Designing an antibody Fv against a cyanobacterial protein

A tryptophan, the only one in the binding site, sits on a strand of the target, a restriction endonuclease domain-containing protein from unclassified Cyanobacteriota. Every structure here is computed rather than measured, as is every gain, loss or tie.

Target sequence: MIPENLLNQAARWGFRYEVDKCGMTSIYSNNPDDRWKLELVSDRWILKINEIPQINFVSTEALQFLERQWLQNKTNNSGETDTE

Starting Fv: VH: QVQLVQSGAEVKKPGSSVKVSCKASGGALESFYISWVRQAPGQGLEWMGWIVPVLDLTNYAQKFQGRVIITADESSNTAYMELNSLKSEDTAVYYCAKQEYIEVYESNGLYLFLFLIWGQGTMVTVSS VL: DIVLTQTPLSLPVSLGDQASISCRSSQSLEDSNGNNGLHWYLQKPGQSPKLLIYKASTRASGVPDRFSGSGSGTDFTLKISRVEAEDLGVYFCSQNLLPNRPTFGAGTKLELK

Co-folded model of the target and the binder:
Amino acid sequence: MIPENLLNQAARWGFRYEVDKCGMTSIYSNNPDDRWKLELVSDRWILKINEIPQINFVSTEALQFLERQWLQNKTNNSGETDTE
Amino acid sequence: QVQLVQSGAEVKKPGSSVKVSCKASGGALESFYISWVRQAPGQGLEWMGWIVPVLDLTNYAQKFQGRVIITADESSNTAYMELNSLKSEDTAVYYCAKQEYIEVYESNGLYLFLFLIWGQGTMVTVSS
Amino acid sequence: DIVLTQTPLSLPVSLGDQASISCRSSQSLEDSNGNNGLHWYLQKPGQSPKLLIYKASTRASGVPDRFSGSGSGTDFTLKISRVEAEDLGVYFCSQNLLPNRPTFGAGTKLELK
């Protein structure tokens, strides 16, 4: 999966991403209390927690991680759960 | 140094469940990710899944999907592996193991993670 | 999943013998940088596995130089130049080329004749 497709999906799920002047790409949660970020290094997304590297994700794994985070945020923020 | 201490041996009947604990000492579990690996008698090692405790983020081997539940409790610095619907072929020693990076590849900046720290193992026997 | 096949499964030796253990992978473990994601662990009797060799040929800290690893791609070898009693146990190869889904060989038991 190419990085552009992953970034597009992350943005559709509402995740923030940055590409610096050197081309370094990072994806962040919109929640400032979340302790994680993904950094693109070569062909992997490195999951870091409090700047400590944890896992080298391939693109499909990074997408699965982001989807899980999006679902958790959707559940926690669903004020519309009041609809019977 | 970081050490992983597992709960004691268990004897179980087919169809039941087992929950093995893995307590970390000498370091905070929240900054690790923990794998569970098993070894049937006379067999090799079989990876079951991992957890990143601080995120409660899990990944399971396809063979165990639906039967294994890996959890962690940051307050007690302990990870758990629960295996449900036990069968006789689930008789094995179950290990928790901590992956740590050992180096960063200079060529591409990626981290090499290896199983550097292992618990002592927990024998689970499933017998009729 | 990447299948690792070890041979032999049992290797009877006398102390002082040279020993050679093979690990074959179902697919190449060489990454785009030329590194081989093949590692060796030793599990001594009654103990947990411990890292011995990583990246096919690099000895882990504290591992004696009588242990050497070689190979690339799909074929890898661990050699012990002179077996000592402390070397007895089960040797496993492992791969981490597919991140987050490691696999292991079935093991080779190094034991006295």
């Amino acid at each position: 999966m190419i990085p552009e497709n992953l970034l597009n999906q992350a943005a559709r799920w509402g995740f923030r991403y940055e590409v610096d002047k050197c081309g370094m790409t990072s994806i962040y949660s919109n929640n400032p209390d979340d302790r994680w970020k993904l950094e693109l290094v070569s062909d992997r997304w490195i999951l870091k927690i409090n700047e400590i590297p944890q896992i080298n994700f391939v693109s499909t794994e990074a997408l699965q991680f982001l989807e899980r985070q999006w679902l958790q945020n959707k559940t926690n923020n669903s004020g519309e759960t009041d609809t019977e | 140094q970081v050490q992983l201490v597992q709960s004691g041996a268990e004897v179980k009947k087919p169809g039941s469940s087992v929950k093995v604990s893995c307590k970390a000492s000498g370091g905070a579990l929240e900054s690790f990710y923990i794998s569970w690996v098993r070894q049937a008698p006379g067999q090799g090692l079989e990876w079951m899944g991992w957890i990143v405790p601080v995120l409660d983020l899990t990944n399971y081997a396809q063979k165990f999907q639906g039967r294994v539940i890996i959890t962690a409790d940051e307050s007690s610095n302990t990870a758990y592996m629960e295996l449900n619907s036990l069968k006789s072929e689930d008789t094995a020693v179950y290990y928790c193991a901590k992956q740590e990076y050992i180096e960063v590849y200079e060529s591409n900046g990626l981290y090499l993670f290896l199983f550097l720290i292992w618990g002592q193992g927990t024998m689970v026997t499933v017998s009729s | 999943d990447i299948v690792l096949t070890q041979t032999p499964l049992s290797l009877p030796v006398s102390l002082g013998d040279q020993a050679s253990i093979s690990c074959r992978s179902s697919q190449s473990l060489e990454d785009s940088n030329g590194n081989n994601g093949l590692h060796w662990y030793l599990q001594k009797p009654g103990q947990s596995p411990k890292l011995l060799i990583y990246k096919a040929s690099t000895r882990a800290s504290g591992v004696p130089d009588r242990f050497s690893g070689s190979g690339s791609g799909t074929d890898f070898t661990l050699k012990i130049s002179r077996v000592e009693a402390e070397d007895l146990g089960v040797y496993f190869c492992s791969q981490n080329l597919l991140p987050n889904r490691p696999t292991f060989g079935a093991g080779t038991k190094l034991e006295l004749k």

Binder residues are marked HC (heavy chain) or LC (light chain), and unmarked residues are the target's. Numbering is sequential along each chain. At the start, CDR-H2 meets that tryptophan, W36, along with L47, I49, I55 and the helix residues F65 and R68, while CDR-H3 lies along the strand from P53 to N56.

What does LC L98F do to the starting design? Predicted binding is about the same. The CDR-L3 leucine has no lasting contact with the target, and although the phenylalanine reaches V58, that brings no clear benefit.

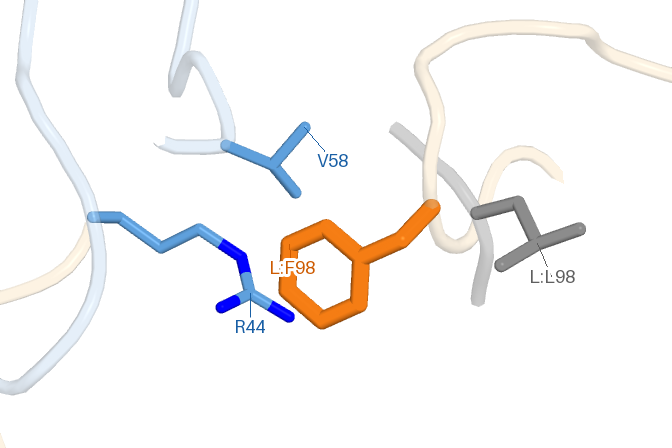
LC L98F near R44 and V58, with the old side chain gray, the new one orange and target residues blue. Only one of the repeated predictions is pictured each time, with dashes for its possible hydrogen bonds; the text goes by what most predictions agree on, which may be fewer bonds.

How does HC S31Y + HC L57Y fare? It ties with the start in silico. In CDR-H1, HC Y31 keeps the backbone hydrogen bond to Q54 and adds contact with N50. In CDR-H2, HC Y57 reaches F57 as well as F65 and R68. Both rings fit, but neither is kept.

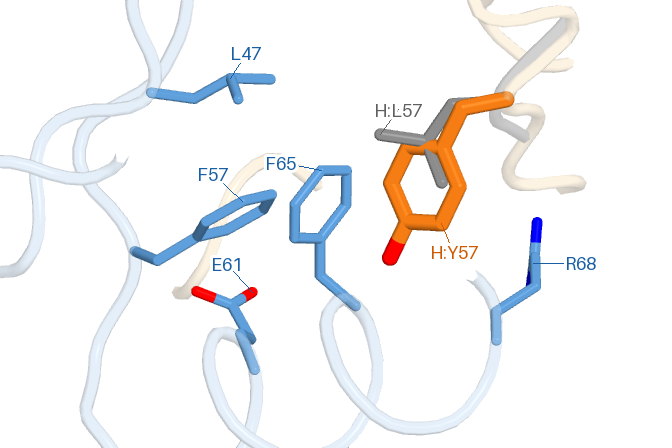
HC L57Y with target F57, F65 and R68.

What comes of HC E30S? Predicted affinity holds level. This CDR-H1 glutamate only grazes R35, so there is probably little to lose. The serine makes no steady contact, and elsewhere HC L110 leaves I46.

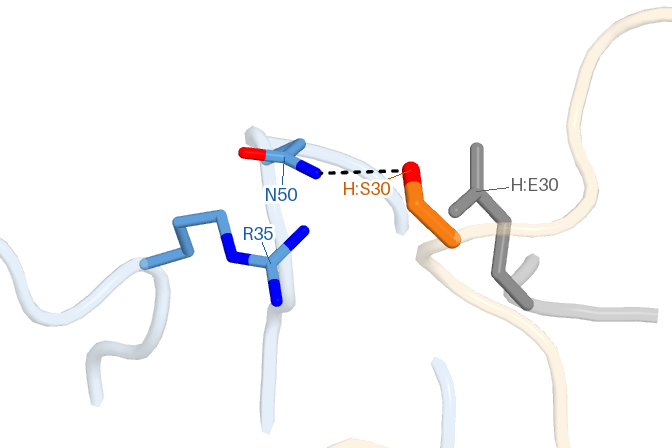
HC E30S with target R35 and N50.

What about HC Y111L + HC F113Y in CDR-H3? The variant is predicted to bind worse. The original rings together cover I46 and P53 through N56. The edited Fv cannot be placed reliably on the target, so there are no new contacts to explain the loss.

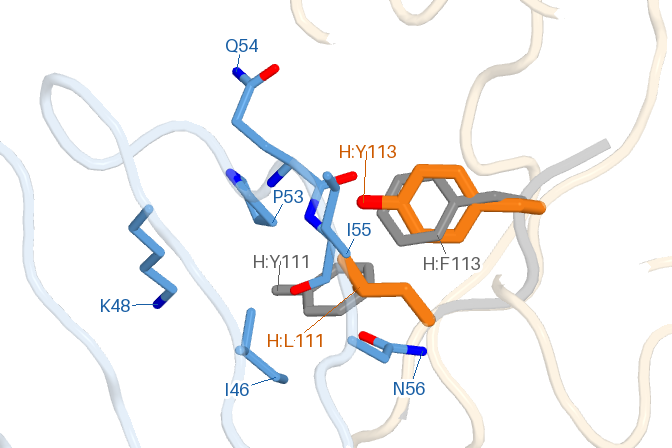
HC Y111L + HC F113Y with target I46, K48 and P53 through N56.

How does HC S31T + HC Y111F compare? The modelled interface is about as good as before. HC T31 adds I52, HC F111 adds K48 to I46 and P53, and both keep their backbone hydrogen bonds. The hydroxyl of HC Y111 therefore seems dispensable in this setting.

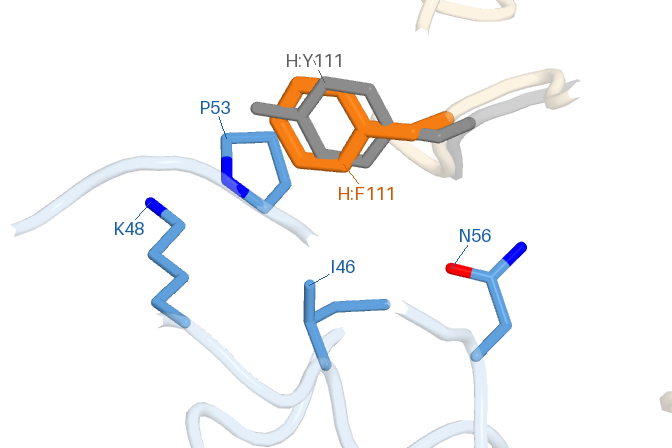
HC Y111F with target I46, K48, P53 and N56.

What happens with HC L110P + LC L97F? Predicted binding hardly moves. The CDR-H3 proline keeps R44 but trades V41 and I46 for N56. LC F97, unlike the leucine, rests against R44 and forms a backbone hydrogen bond to it. Meanwhile HC S31 loses Q54 and HC F113 loses I55, so gains and losses may cancel.

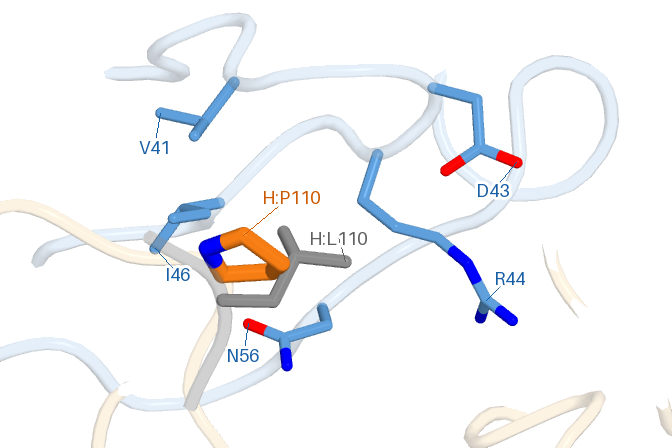
HC L110P with target V41, R44, I46 and N56.

Where does HC L55F lead? Predicted affinity is essentially unchanged. The ring keeps this CDR-H2 leucine's hydrophobic partners, W36, L47, I49 and F65, and extends to Q69. LC N100 gains I55, but HC V54 loses I49, and the extra bulk brings no net advantage.

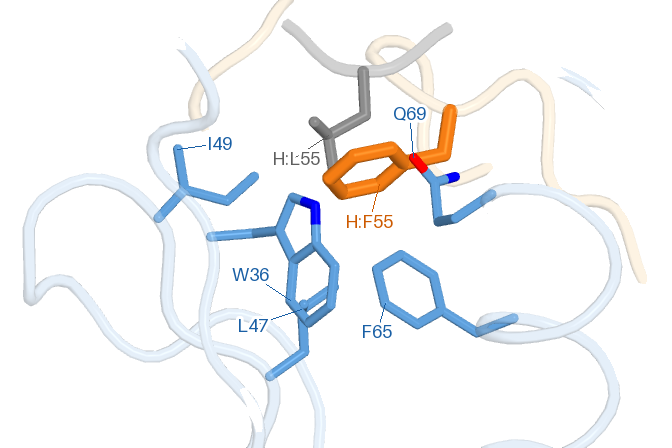
HC L55F with target W36, L47, I49, F65 and Q69.

Does HC T58A change anything? The variant performs like the start in silico. The CDR-H2 threonine has a backbone hydrogen bond to R68, whereas alanine merely brushes that residue, which suggests the bond contributes little.

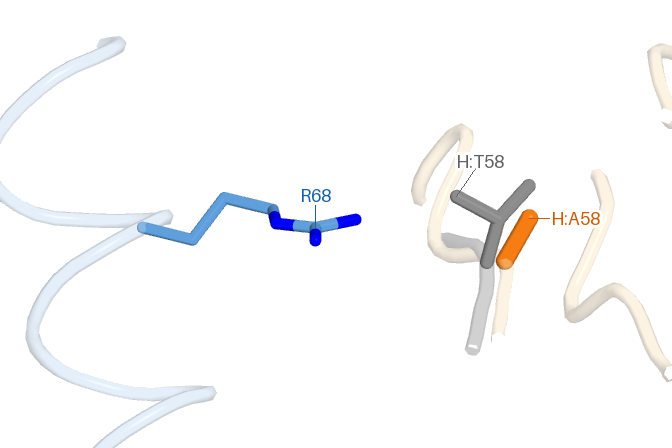
HC T58A with target R68.

What is the effect of HC V52T + LC L97Y? The pair is predicted to bind about equally well. In CDR-H2, the more polar threonine only skims I55, where valine sat snugly, and LC position 97 has no steady contact either way. The Fv shifts, with HC V54 gaining R68 and HC L55 gaining F57 and E61, while HC S31, HC W50 and HC V54 give up Q54, I55 and I49 respectively.

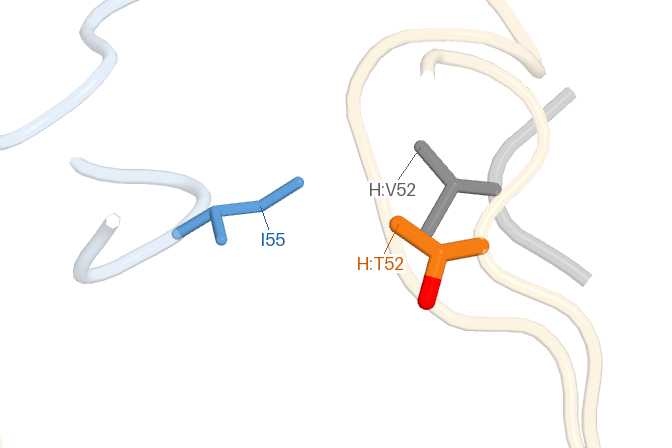
HC V52T with target I55, the old binder laid onto the new pose.

What follows from HC F113Y + LC P99A? Predicted binding stays where it was. The tyrosine still covers P53 through N56 and adds hydrogen bonds to the backbone of Q54 and I55. In CDR-L3, a faint contact with N56 becomes faint contacts with V58 and E61. Since HC F113Y is tolerated here, HC Y111L is the likelier cause of the earlier loss.

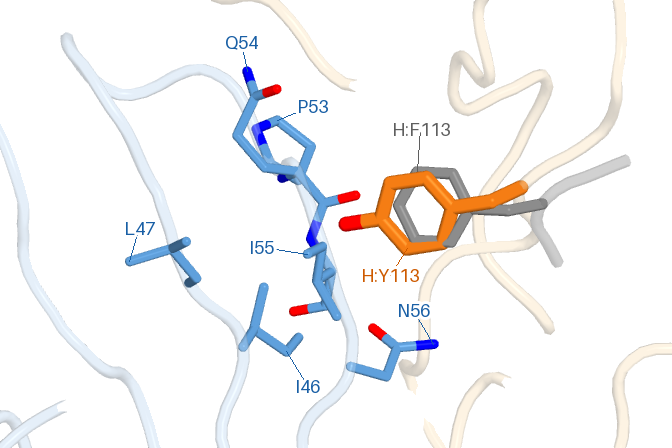
HC F113Y with target P53, Q54, I55 and N56.

How does HC Y33W + HC W50I turn out? It underperforms in silico. The original aromatics, in CDR-H1 and CDR-H2, both lean on I55, and the variant has no dependable binding pose. Enlarging one and shrinking the other may spoil the fit around I55, though neither edit can be blamed separately.

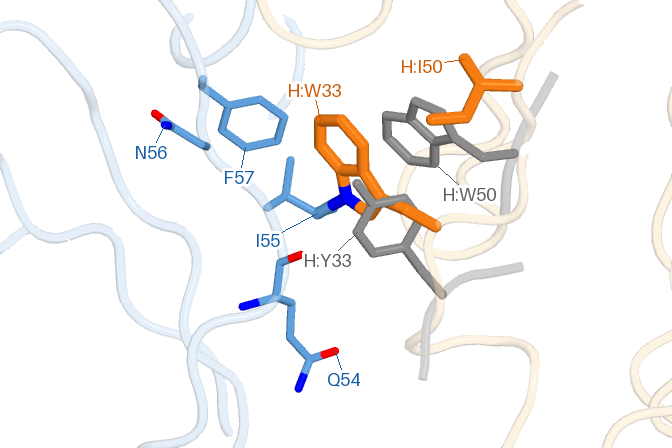
HC Y33W + HC W50I with target Q54, I55, N56 and F57.

What does HC L57V do? Predicted affinity is similar, and the start remains the running best. The shorter side chain lets go of F65 and R68, and the Fv shifts. HC V54 picks up F65 and HC L55 picks up F57 and E61, perhaps offsetting contacts lost with Q54, I55 and I49.

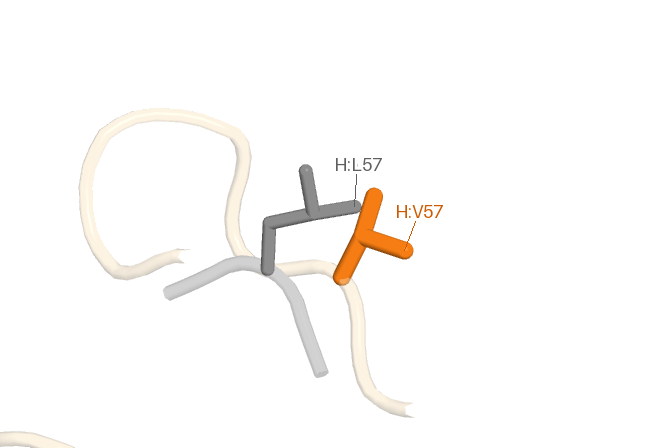
HC L57V, the old binder laid onto the new pose, with no target residue close enough to draw.

How does HC L55V + LC L98F fare? Predicted binding is stronger, and both edits enter the running best. The valine keeps W36 and F65 but gives up L47 and I49, while LC position 98 has no steady contact before or after. HC L110 also loses I46, HC F113 loses N56 and LC N100 loses its hydrogen bond to E61, so the contacts do not explain the gain. LC L98F alone is neutral, which points to HC L55V or to the combination.

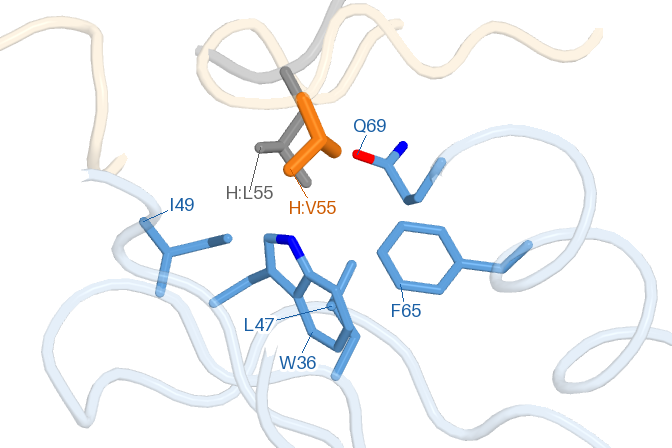
HC L55V with target W36, L47, I49 and F65.

What happens when HC Y111H is added? The modelled interface deteriorates. In the running best, the tyrosine lies against I46, K48 and P53, with a hydrogen bond to K48 and a backbone one to N56. Histidine retains only P53. The smaller, more polar ring probably covers these strands too poorly, even though HC F113 regains N56 and LC S32 bonds to S42.

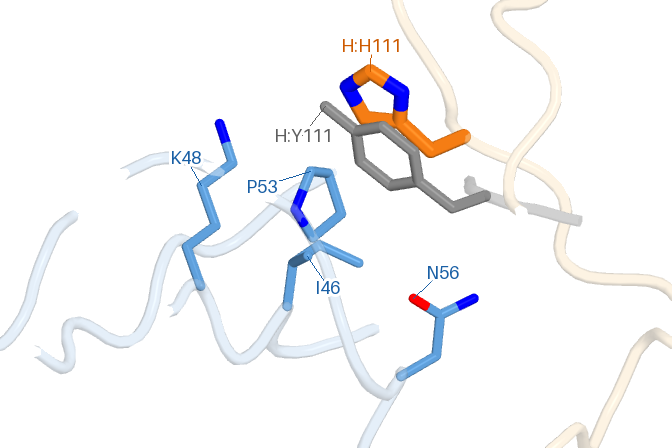
HC Y111H with target I46, K48, P53 and N56.

What comes of HC V54L? Predicted affinity is far higher, and the edit joins the running best. This CDR-H2 valine touches R35 and I49, whereas leucine reaches W36, I49 and F65. Its neighbors rearrange, with HC V52 moving from I55 to F57 and F65, and HC V55 from W36 to R68. The longer side chain likely fills the hydrophobic patch between strands and helix more completely.

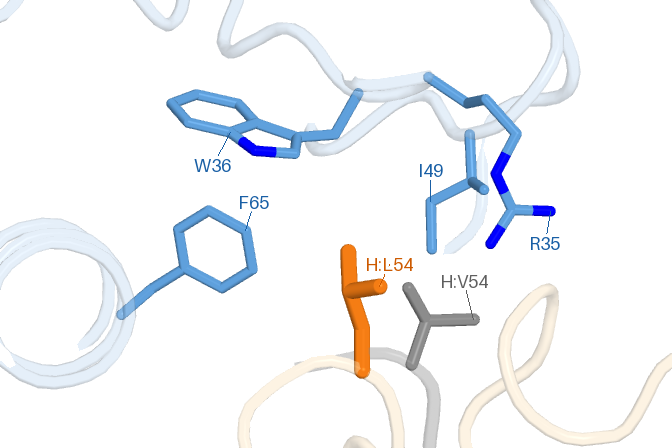
HC V54L with target R35, W36, I49 and F65, the old binder laid onto the new pose.

How does HC S31D + HC F32L compare? It is predicted to bind far worse than the running best. The aspartate keeps the backbone bond to Q54 and adds a salt bridge with R35 and a hydrogen bond to N50, while HC position 32 loses its light touch on Q54. HC V55 gains W36 and Q69, but HC L54 trades W36 for R35 and HC V52 leaves F57 and F65. The new polar contacts may come at the expense of more valuable hydrophobic packing, though either edit could be responsible.

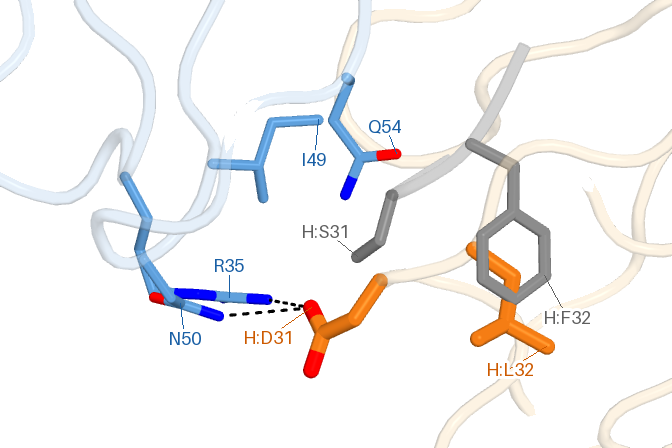
HC S31D + HC F32L with target R35, I49, N50 and Q54.

What about HC E30S + HC Q99Y? Predicted binding is much weaker. HC E30 forms a salt bridge with R35 in the running best, and serine replaces it with a glancing contact on I49. In CDR-H3, the tyrosine just grazes Q54, where glutamine has no steady partner. HC E30S is neutral in the starting design, so either the salt bridge matters now that it has formed or the bulky tyrosine fits badly.

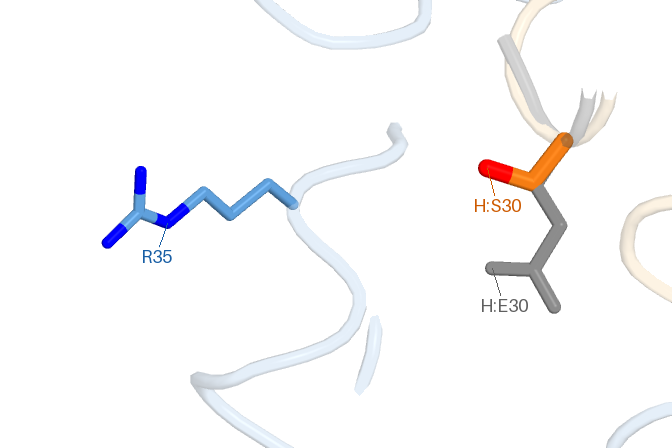
HC E30S with target R35.

Where does HC E30Y + HC L110D lead? It underperforms in silico by a wide margin. The tyrosine loses the R35 salt bridge and finds no substitute, and the aspartate keeps V41 but loses R44 despite their opposite charges. HC V52 also slips from F57 and F65 back to I55, and HC L54 leaves W36. Any of these losses could contribute.

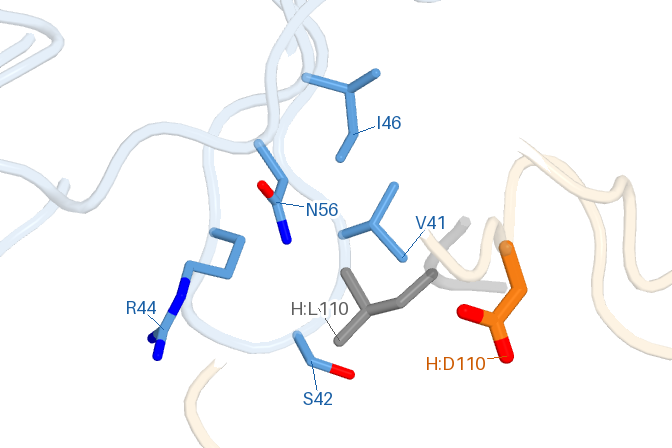
HC L110D with target V41, S42, R44 and I46.

The best design overall is HC V54L + HC L55V + LC L98F. It has a confidently modelled interface and is predicted to bind far better than the start.

Final Fv: VH: QVQLVQSGAEVKKPGSSVKVSCKASGGALESFYISWVRQAPGQGLEWMGWIVPLVDLTNYAQKFQGRVIITADESSNTAYMELNSLKSEDTAVYYCAKQEYIEVYESNGLYLFLFLIWGQGTMVTVSS VL: DIVLTQTPLSLPVSLGDQASISCRSSQSLEDSNGNNGLHWYLQKPGQSPKLLIYKASTRASGVPDRFSGSGSGTDFTLKISRVEAEDLGVYFCSQNLFPNRPTFGAGTKLELK

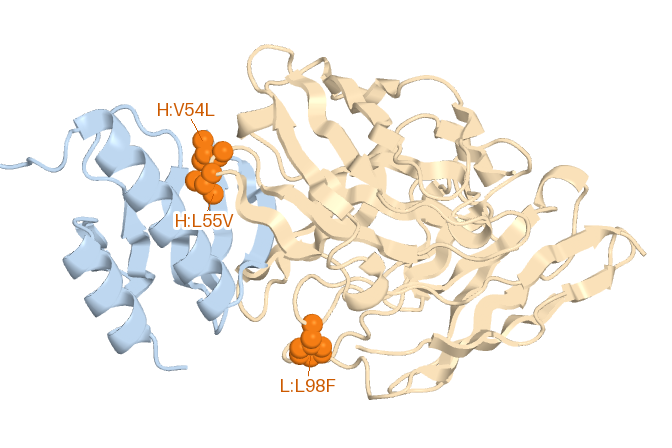
The final complex, target pale blue and binder pale orange, with the side chains that differ from the start as orange spheres.

What does this target want from a binder? The predictions favor aliphatic CDR-H2 side chains across its hydrophobic patch: HC L54 on W36, I49 and F65, the smaller HC V55 against the helix, and HC V52 and HC L57 on F57 and F65. Along the strand from P53 to N56 they favor aromatics, with HC Y33 and HC W50 on I55, HC Y101 on P53, and tyrosine or phenylalanine at HC positions 111 and 113. At the rim, the best model pairs HC E30 with R35, HC S31 with Q54, HC L110 with V41 and R44, and LC N100 with N56 and E61.

The predictions argue against histidine, and probably leucine, at HC position 111, and against reshaping HC Y33 and HC W50 together. The largest losses come with paired edits that remove the R35 salt bridge from HC E30, pull HC L54 off W36, or both. Extra contacts alone are a poor guide to predicted affinity.